Design review of a minibinder against a DUF3806 domain-containing protein

The target is a DUF3806 domain-containing protein from Herpetosiphonaceae.

Target sequence: MSQQQNIVAGLEHLAQHFVRSVQSQLGIELEYNHVAVKWLNTYIEQIRPNYEPEQVPPNLVQSLGAFLGACIIANYGGRWGHEHESNDWGIALPVQGGDIWVYPFNKVYKHIAAGEEHSVRMFYEAIPNLIDPSRNWGGPQDIELTT

Starting binder sequence: DLLEELKKEFFDFVLEEMSKKGKSRNFFDLRKMSEEELEEMMKKFFKKVKKKYGLSPEEAEKFFEEVFKYFEGIFVEN

Predicted starting complex, target first:
């Protein structure tokens, strides 16, 4: 497998590890769906007061972001990839004329560090509108939603 | 499928072992593992797995080889 395919496989395992951890520790059965994203949003709201922005653990962001990304792929499609311009891992969502990139790790970090105005739920729920073929892309609001 | 279950269990085992050693559980740091470190982790894991699933020596050798080759790509950066 290529290096990118190996990283994607690792991210998929990380998302599954999060699901098993939540089941084991909290007794909650998560699937990759809208209900789980609503739960994730509430979970982040509960834990974020414990962290200053510079103290948000990278492993926490990675686990939650991999899970959020798994929910996006399962319900809206796309694939994990590394976008060269941003030099970051994200999800390429196919649209007419190319790909639109969203960044679940960055969104998780912003929600924890900066608060509910960067809600992972709002980010997730906006994706159907982002991939709507009738939409005109490129506005500042689109940039804020994807990052 | 037992192979797929073992892959899930080994990934979890690696994360737990790194936490016990005080190392970061950061996924991208895990990709810096040497082949020797991966083999050591695999030996520890398979001591538990042989007993848990009652594996014959032949089954254990087969699964060890398959799981090691799979995770070599994931944890050992080349």
């Amino acid at each position: 497998m290529s290096q990118q395919q190996n990283i994607v496989a690792g991210l998929e395992h990380l998302a599954q590890h999060f699901v098993r951890s939540v089941q084991s520790q909290l007794g909650i059965e998560l699937e990759y769906n809208h209900v789980a994203v609503k739960w994730l949003n509430t979970y982040i709201e509960q834990i974020r007061p414990n962290y200053e922005p510079e103290q948000v653990p990278p492993n926490l962001v990675q686990s939650l972001g991999a899970f959020l990304g798994a929910c996006i792929i399962a319900n809206y499609g796309g694939r994990w990839g590394h976008e060269h311009e941003s030099n970051d891992w994200g999800i390429a969502l196919p649209v007419q004329g190319g790909d639109i990139w969203v960044y679940p790790f960055n969104k998780v970090y912003k929600h924890i560090a900066a608060g509910e105005e960067h809600s992972v739920r709002m980010f997730y729920e906006a994706i159907p509108n982002l991939i709507d073929p009738s939409r005109n892309w490129g506005g500042p609001q689109d940039i804020e939603l994807t990052t | 499928d037992l192979l797929e279950e073992l892959k899930k269990e080994f990934f979890d085992f690696v994360l737990e072992e790194m936490s016990k050693k005080g190392k970061s559980r950061n996924f991208f740091d895990l990709r810096k593992m040497s082949e020797e470190e991966l083999e050591e982790m695999m030996k520890k894991f398979f001591k538990k797995v042989k007993k848990k699933y009652g594996l014959s020596p032949e089954e254990a050798e087969k699964f060890f080889e398959e799981v090691f080759k799979y995770f070599e790509g994931i944890f050992v950066e080349n």

All structures and effects described here come from computation, and none was measured in an experiment.

The first candidate puts leucine in place of the binder's Phe71 and is predicted to weaken binding greatly. Phe71, in helix 4, rests against target His13, and with leucine the binder has no reliable placement on the target. A flat aromatic ring probably suits the histidine ring better than a branched side chain does.

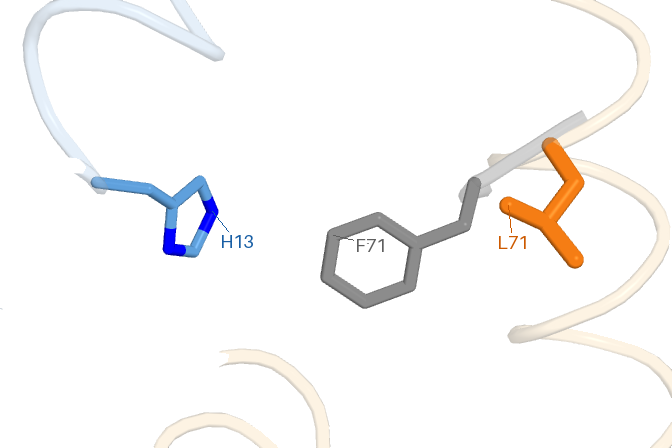
Leucine in place of Phe71, overlaid on the parent's pose near target His13, with the old side chain gray, the new one orange and the target blue. These views use one predicted model apiece and draw its polar contacts as dashes; only those that persist from model to model count as bonds in the text.

Glutamine in place of Leu15, in binder helix 1, is computed to be unfavorable. Both side chains lie against target His17, but the binder's Arg31 loses its contact with target Ile7. The polar amide may cover the histidine less well than leucine does.

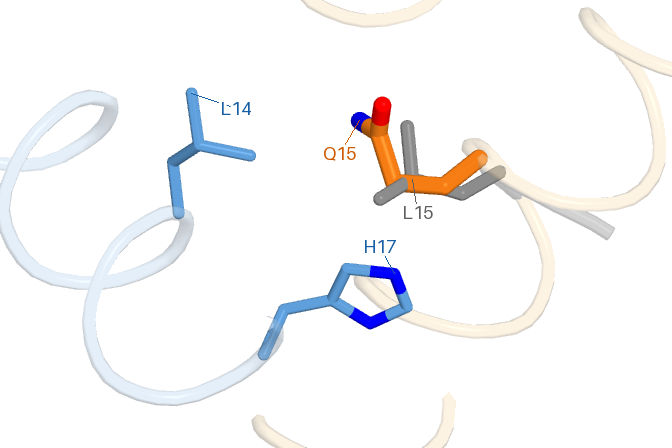
Glutamine in place of Leu15, with target Leu14 and His17.

The next candidate combines alanine in place of Lys8, asparagine in place of Leu15, and glutamine in place of both Asn26 and Phe71, for a large predicted loss. In the parent, these binder residues respectively graze target Arg20, lean on His17, hydrogen-bond to Gln62 and touch His13. No dependable complex emerges. Making two nonpolar contacts polar is a plausible cause, though the mutations cannot be judged separately.

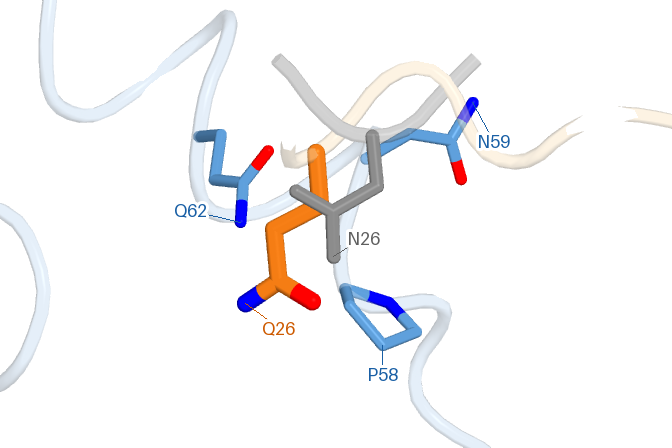
Glutamine in place of Asn26, overlaid on the parent's pose, with target Pro58, Asn59 and Gln62.

Glutamate in place of the binder's Leu15 is predicted to be strongly deleterious. Where leucine covered target His17, the binder's position is now uncertain. Glutamate fares worse than the similarly shaped glutamine, which suggests an added cost for partly burying a charge.

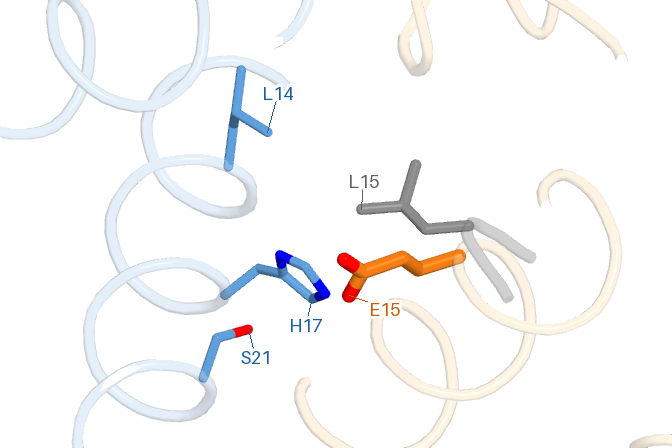
Glutamate in place of Leu15, overlaid on the parent's pose, with target Leu14, His17 and Ser21.

With alanine in place of Leu15, the predicted loss is large, and the binder again finds no convincing fit. Being nonpolar is apparently not enough, since a methyl group is probably too short to replace leucine against target His17.

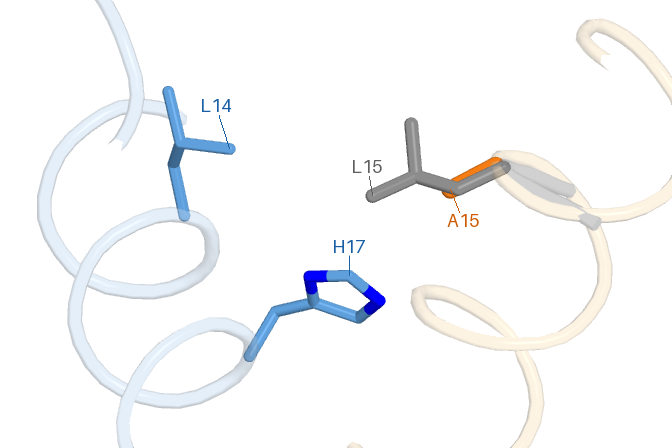
Alanine in place of Leu15, overlaid on the parent's pose, with target Leu14 and His17.

Phenylalanine in place of Asn26, in the loop before binder helix 2, is predicted to weaken binding. The hydrogen bond to target Gln62 gives way to packing against Pro58 and Gln62, and binder Phe28 picks up target Ile7. With this rigid ring, the new contacts seem not to repay the lost bond.

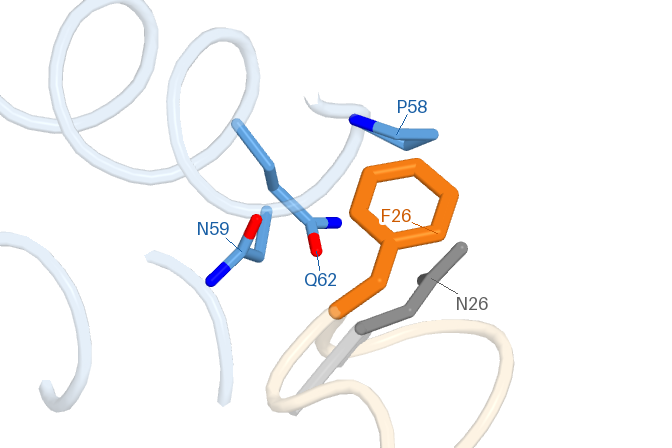
Phenylalanine in place of Asn26, with target Pro58, Asn59 and Gln62.

Glutamate in place of Tyr70, in binder helix 4, is computed to be favorable. Tyrosine lies against target Met1 and His13 and hydrogen-bonds to the latter. Glutamate keeps only the hydrogen bond, while binder Ile74 gains contact with target Gly10. The carboxylate may be a better partner for histidine, or removing the ring may let the helix settle closer. This candidate becomes the parent.

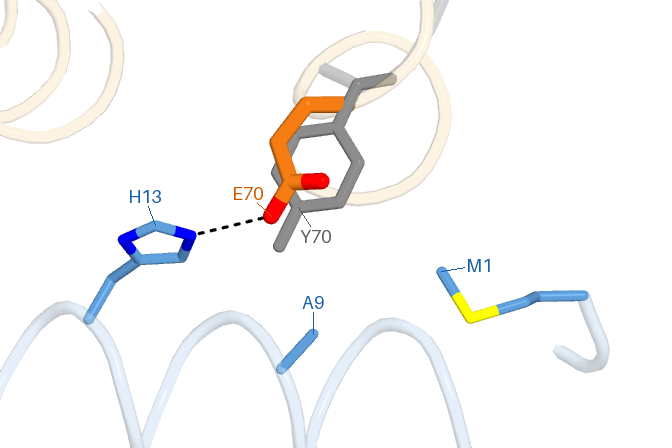
Glutamate in place of Tyr70, with target Met1, Ala9 and His13.

Histidine in place of Phe11, tyrosine in place of Phe27, glutamine in place of Arg31 and leucine in place of Phe71 together give a large predicted loss. In the parent, Phe11 spans target His13, Leu14 and His17, Phe27 covers target Gly10 and Leu11, and Arg31 and Phe71 meet target Ile7 and His13. The mutant cannot be placed with confidence. Leu71 already had that effect alone, so little can be concluded about the other mutations.

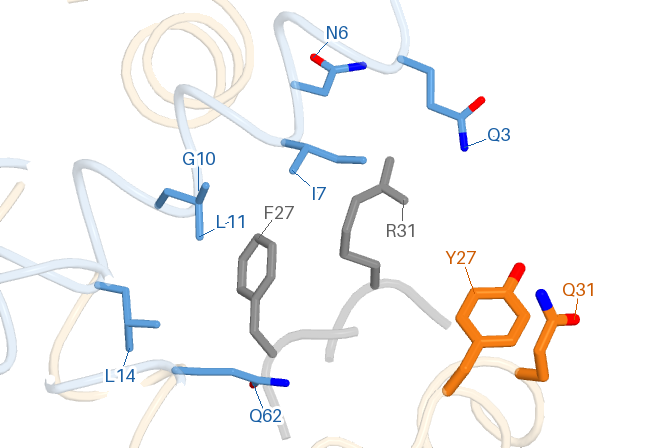
Tyrosine in place of Phe27 and glutamine in place of Arg31, overlaid on the parent's pose, with target Ile7, Gly10, Leu11 and Gln62.

Glycine in place of Lys8, in binder helix 1, is predicted to strengthen binding. In the current parent, lysine lies against target Arg20 and makes a backbone hydrogen bond to it. Glycine retains just that bond. Removing a positive charge beside arginine may relieve enough repulsion to outweigh glycine's usual cost in a helix. Gly8 is carried forward with Glu70.

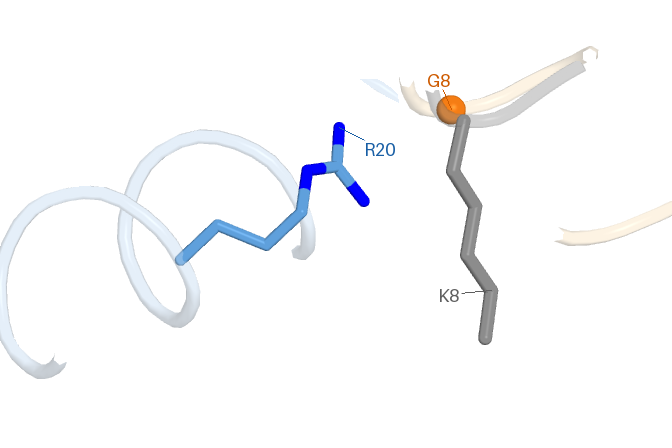
Glycine in place of Lys8, with target Arg20.

Alanine in place of Ile74, in binder helix 4, is computed to be highly unfavorable. Isoleucine sits on target Ala9 and Gly10, whereas alanine only brushes Asn6, and a new contact between binder Phe28 and target Phe105 does not compensate. Those small target residues likely leave a hollow that needs a larger side chain to fill it.

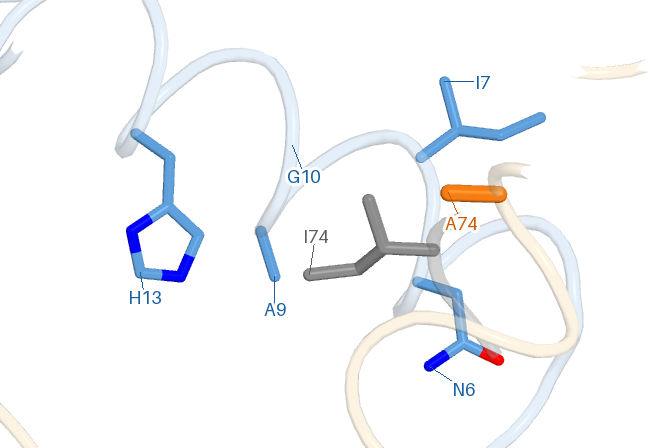
Alanine in place of Ile74, with target Asn6, Ala9 and Gly10.

Putting tyrosine in place of the binder's Gly8 brings a large predicted loss. The ring settles against target His17 and Arg20, but the backbone hydrogen bond disappears, and Arg20 trades its salt bridge with binder Asp12 for one with binder Glu5. The bulky ring appears to push the arginine out of a better arrangement.

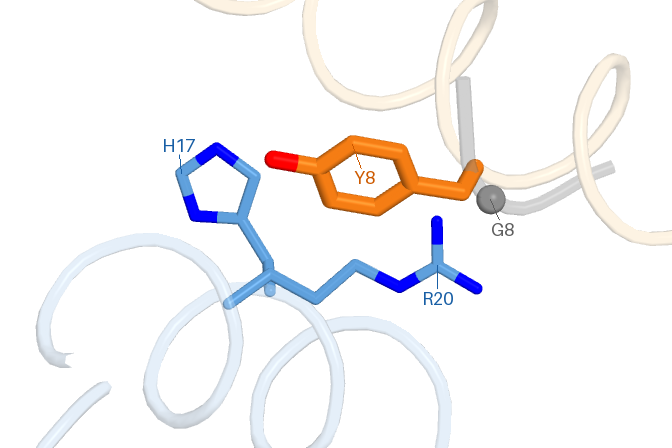
Tyrosine in place of Gly8, with target His17 and Arg20.

A candidate with glutamate in place of Gly8, phenylalanine in place of Asn26, methionine in place of Arg31 and arginine in place of Lys62 is predicted to be strongly deleterious. In the parent, the first three positions meet target Arg20, Gln62 and Ile7, while Lys62 has no lasting target contact. The modelled complex is too uncertain to explain the result. Phe26 was unfavorable alone, but may not account for the whole loss.

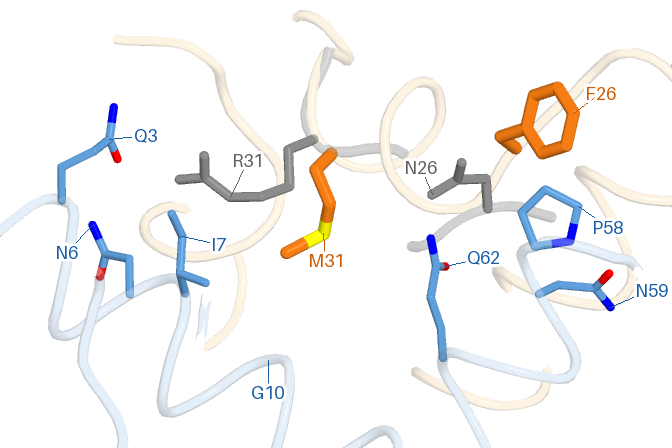
Phenylalanine in place of Asn26 and methionine in place of Arg31, overlaid on the parent's pose, with target Asn6, Ile7, Pro58 and Gln62.

Tyrosine in place of both Phe11 and Arg31, leucine in place of Phe28 and methionine in place of Ile74 are together predicted to weaken binding sharply. The parent's Phe28 lies against target Gln62 and Trp89, and the other three residues line the target helix from Ile7 to His17. No trustworthy binding arrangement remains. Reshaping so much of the interface may spoil the fit, but no single mutation can be blamed.

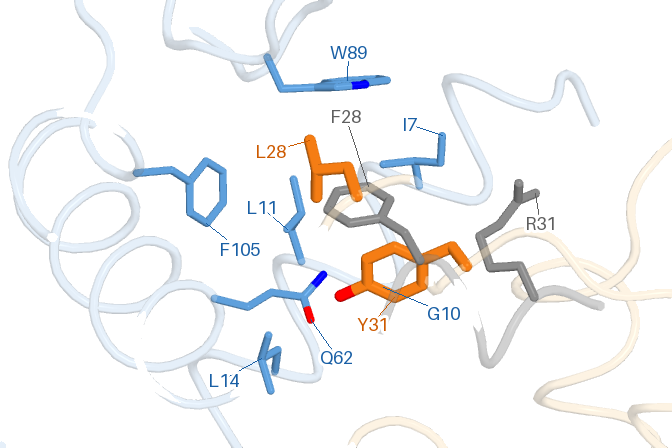
Tyrosine in place of Arg31 and leucine in place of Phe28, with target Ile7, Gln62, Trp89 and Phe105.

Glutamine in place of Arg31, in binder helix 2, is predicted to be neutral. Arginine rests on target Ile7, while glutamine only skims Asn6 and Ile7. Neither the positive charge nor that packing seems essential, and the parent stays as it is.

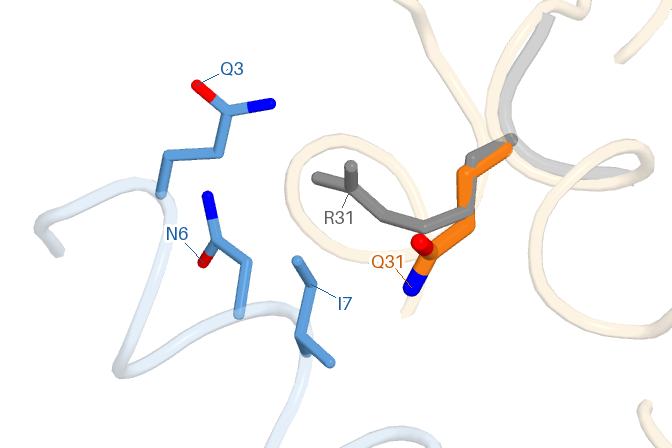
Glutamine in place of Arg31, with target Gln3, Asn6 and Ile7.

Threonine in place of Arg25, leucine in place of both Asn26 and Phe27, and methionine in place of Arg31 together give a large predicted gain. In the binder's loop, Arg25 scarcely reached target Asn59, whereas Thr25 makes a backbone hydrogen bond to target Gln62. Leu26 exchanges asparagine's hydrogen bond for packing across target Pro58, Asn59 and Gln62. Leu27 preserves phenylalanine's contacts with target Gly10, Leu11 and Leu14 and its backbone bond to Gln62, and Met31 covers target Asn6 as well as Ile7.

Elsewhere, binder Phe28 shifts from target Gln62 to Ile7, and binder Ile74 loses target Gly10. Aliphatic side chains may fit this surface more closely while the backbone satisfies Gln62, although no mutation is isolated as the cause. All four pass into the parent.

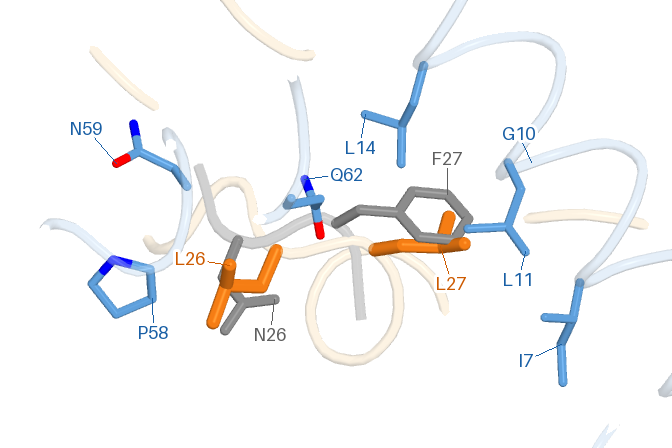
Leucine in place of both Phe27 and Asn26, with target Gly10, Leu11, Leu14, Pro58, Asn59 and Gln62.

Phenylalanine in place of the binder's Leu15 is computed to be unfavorable. The ring still meets target His17, but binder Leu27 loses target Leu14, and binder Thr25 swaps its backbone bond to target Gln62 for a hydrogen bond to Asn59. The extra bulk may nudge the neighboring loop and helix out of position.

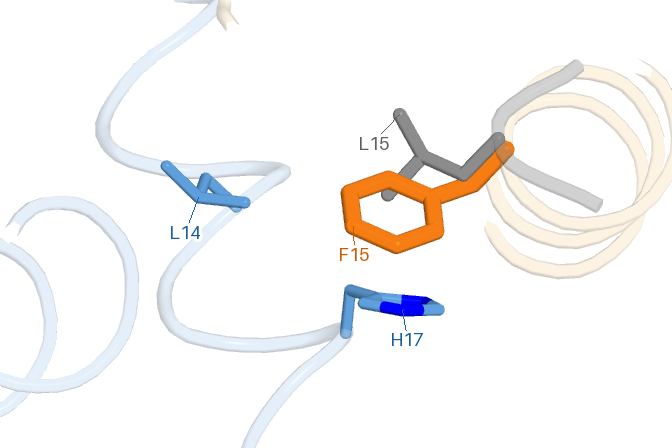
Phenylalanine in place of Leu15, with target Leu14 and His17.

Threonine in place of the binder's Leu27 is predicted to weaken binding greatly. The backbone bond to target Gln62 survives, but the packing against Gly10, Leu11 and Leu14 is gone. Binder Leu26 also leaves target Gln62, though binder Ile74 regains target Gly10. Threonine is probably too short and polar for this hydrophobic patch.

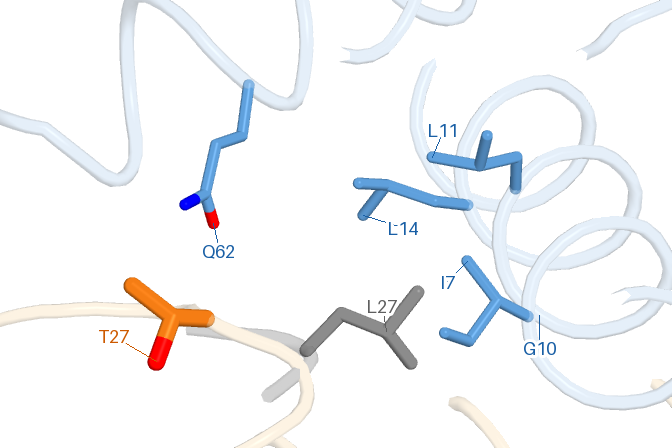
Threonine in place of Leu27, with target Gly10, Leu11, Leu14 and Gln62.

The best design overall carries Gly8, Thr25, Leu26, Leu27, Met31 and Glu70. It shows a large predicted gain over the start, and its interface is modelled with confidence.

Final binder sequence: DLLEELKGEFFDFVLEEMSKKGKSTLLFDLMKMSEEELEEMMKKFFKKVKKKYGLSPEEAEKFFEEVFKEFEGIFVEN

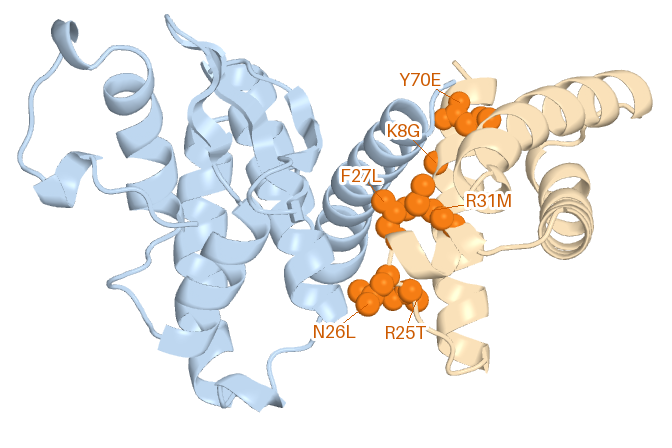
The whole final complex, with the target pale blue, the binder pale orange and the side chains that differ from the start as orange spheres.

The predictions favor a binder that covers the target helix from Asn6 to His17 with nonpolar side chains of well-matched size. That means leucine at binder position 15 against His17, a large hydrophobic residue at 27 over Gly10, Leu11 and Leu14, phenylalanine at 71 against His13, and isoleucine at 74 over Ala9. Binder Phe11 also lies on this helix and Phe28 bridges target Ile7 and Trp89, though neither was mutated alone. Binder position 31 appears more tolerant.

Around that core, they favor binder Glu70 hydrogen-bonded to target His13, and Gly8 leaving room for the salt bridge from binder Asp12 to target Arg20. Binder Thr25, Leu26, Leu27 and Met31 are favored as a set, with the backbone at 25 and 27 holding target Gln62. The predictions argue against shrinking binder positions 27 or 74 to threonine or alanine respectively, removing the ring at 71, adding an aromatic ring at 8, 15 or 26, and making position 15 small, polar or charged.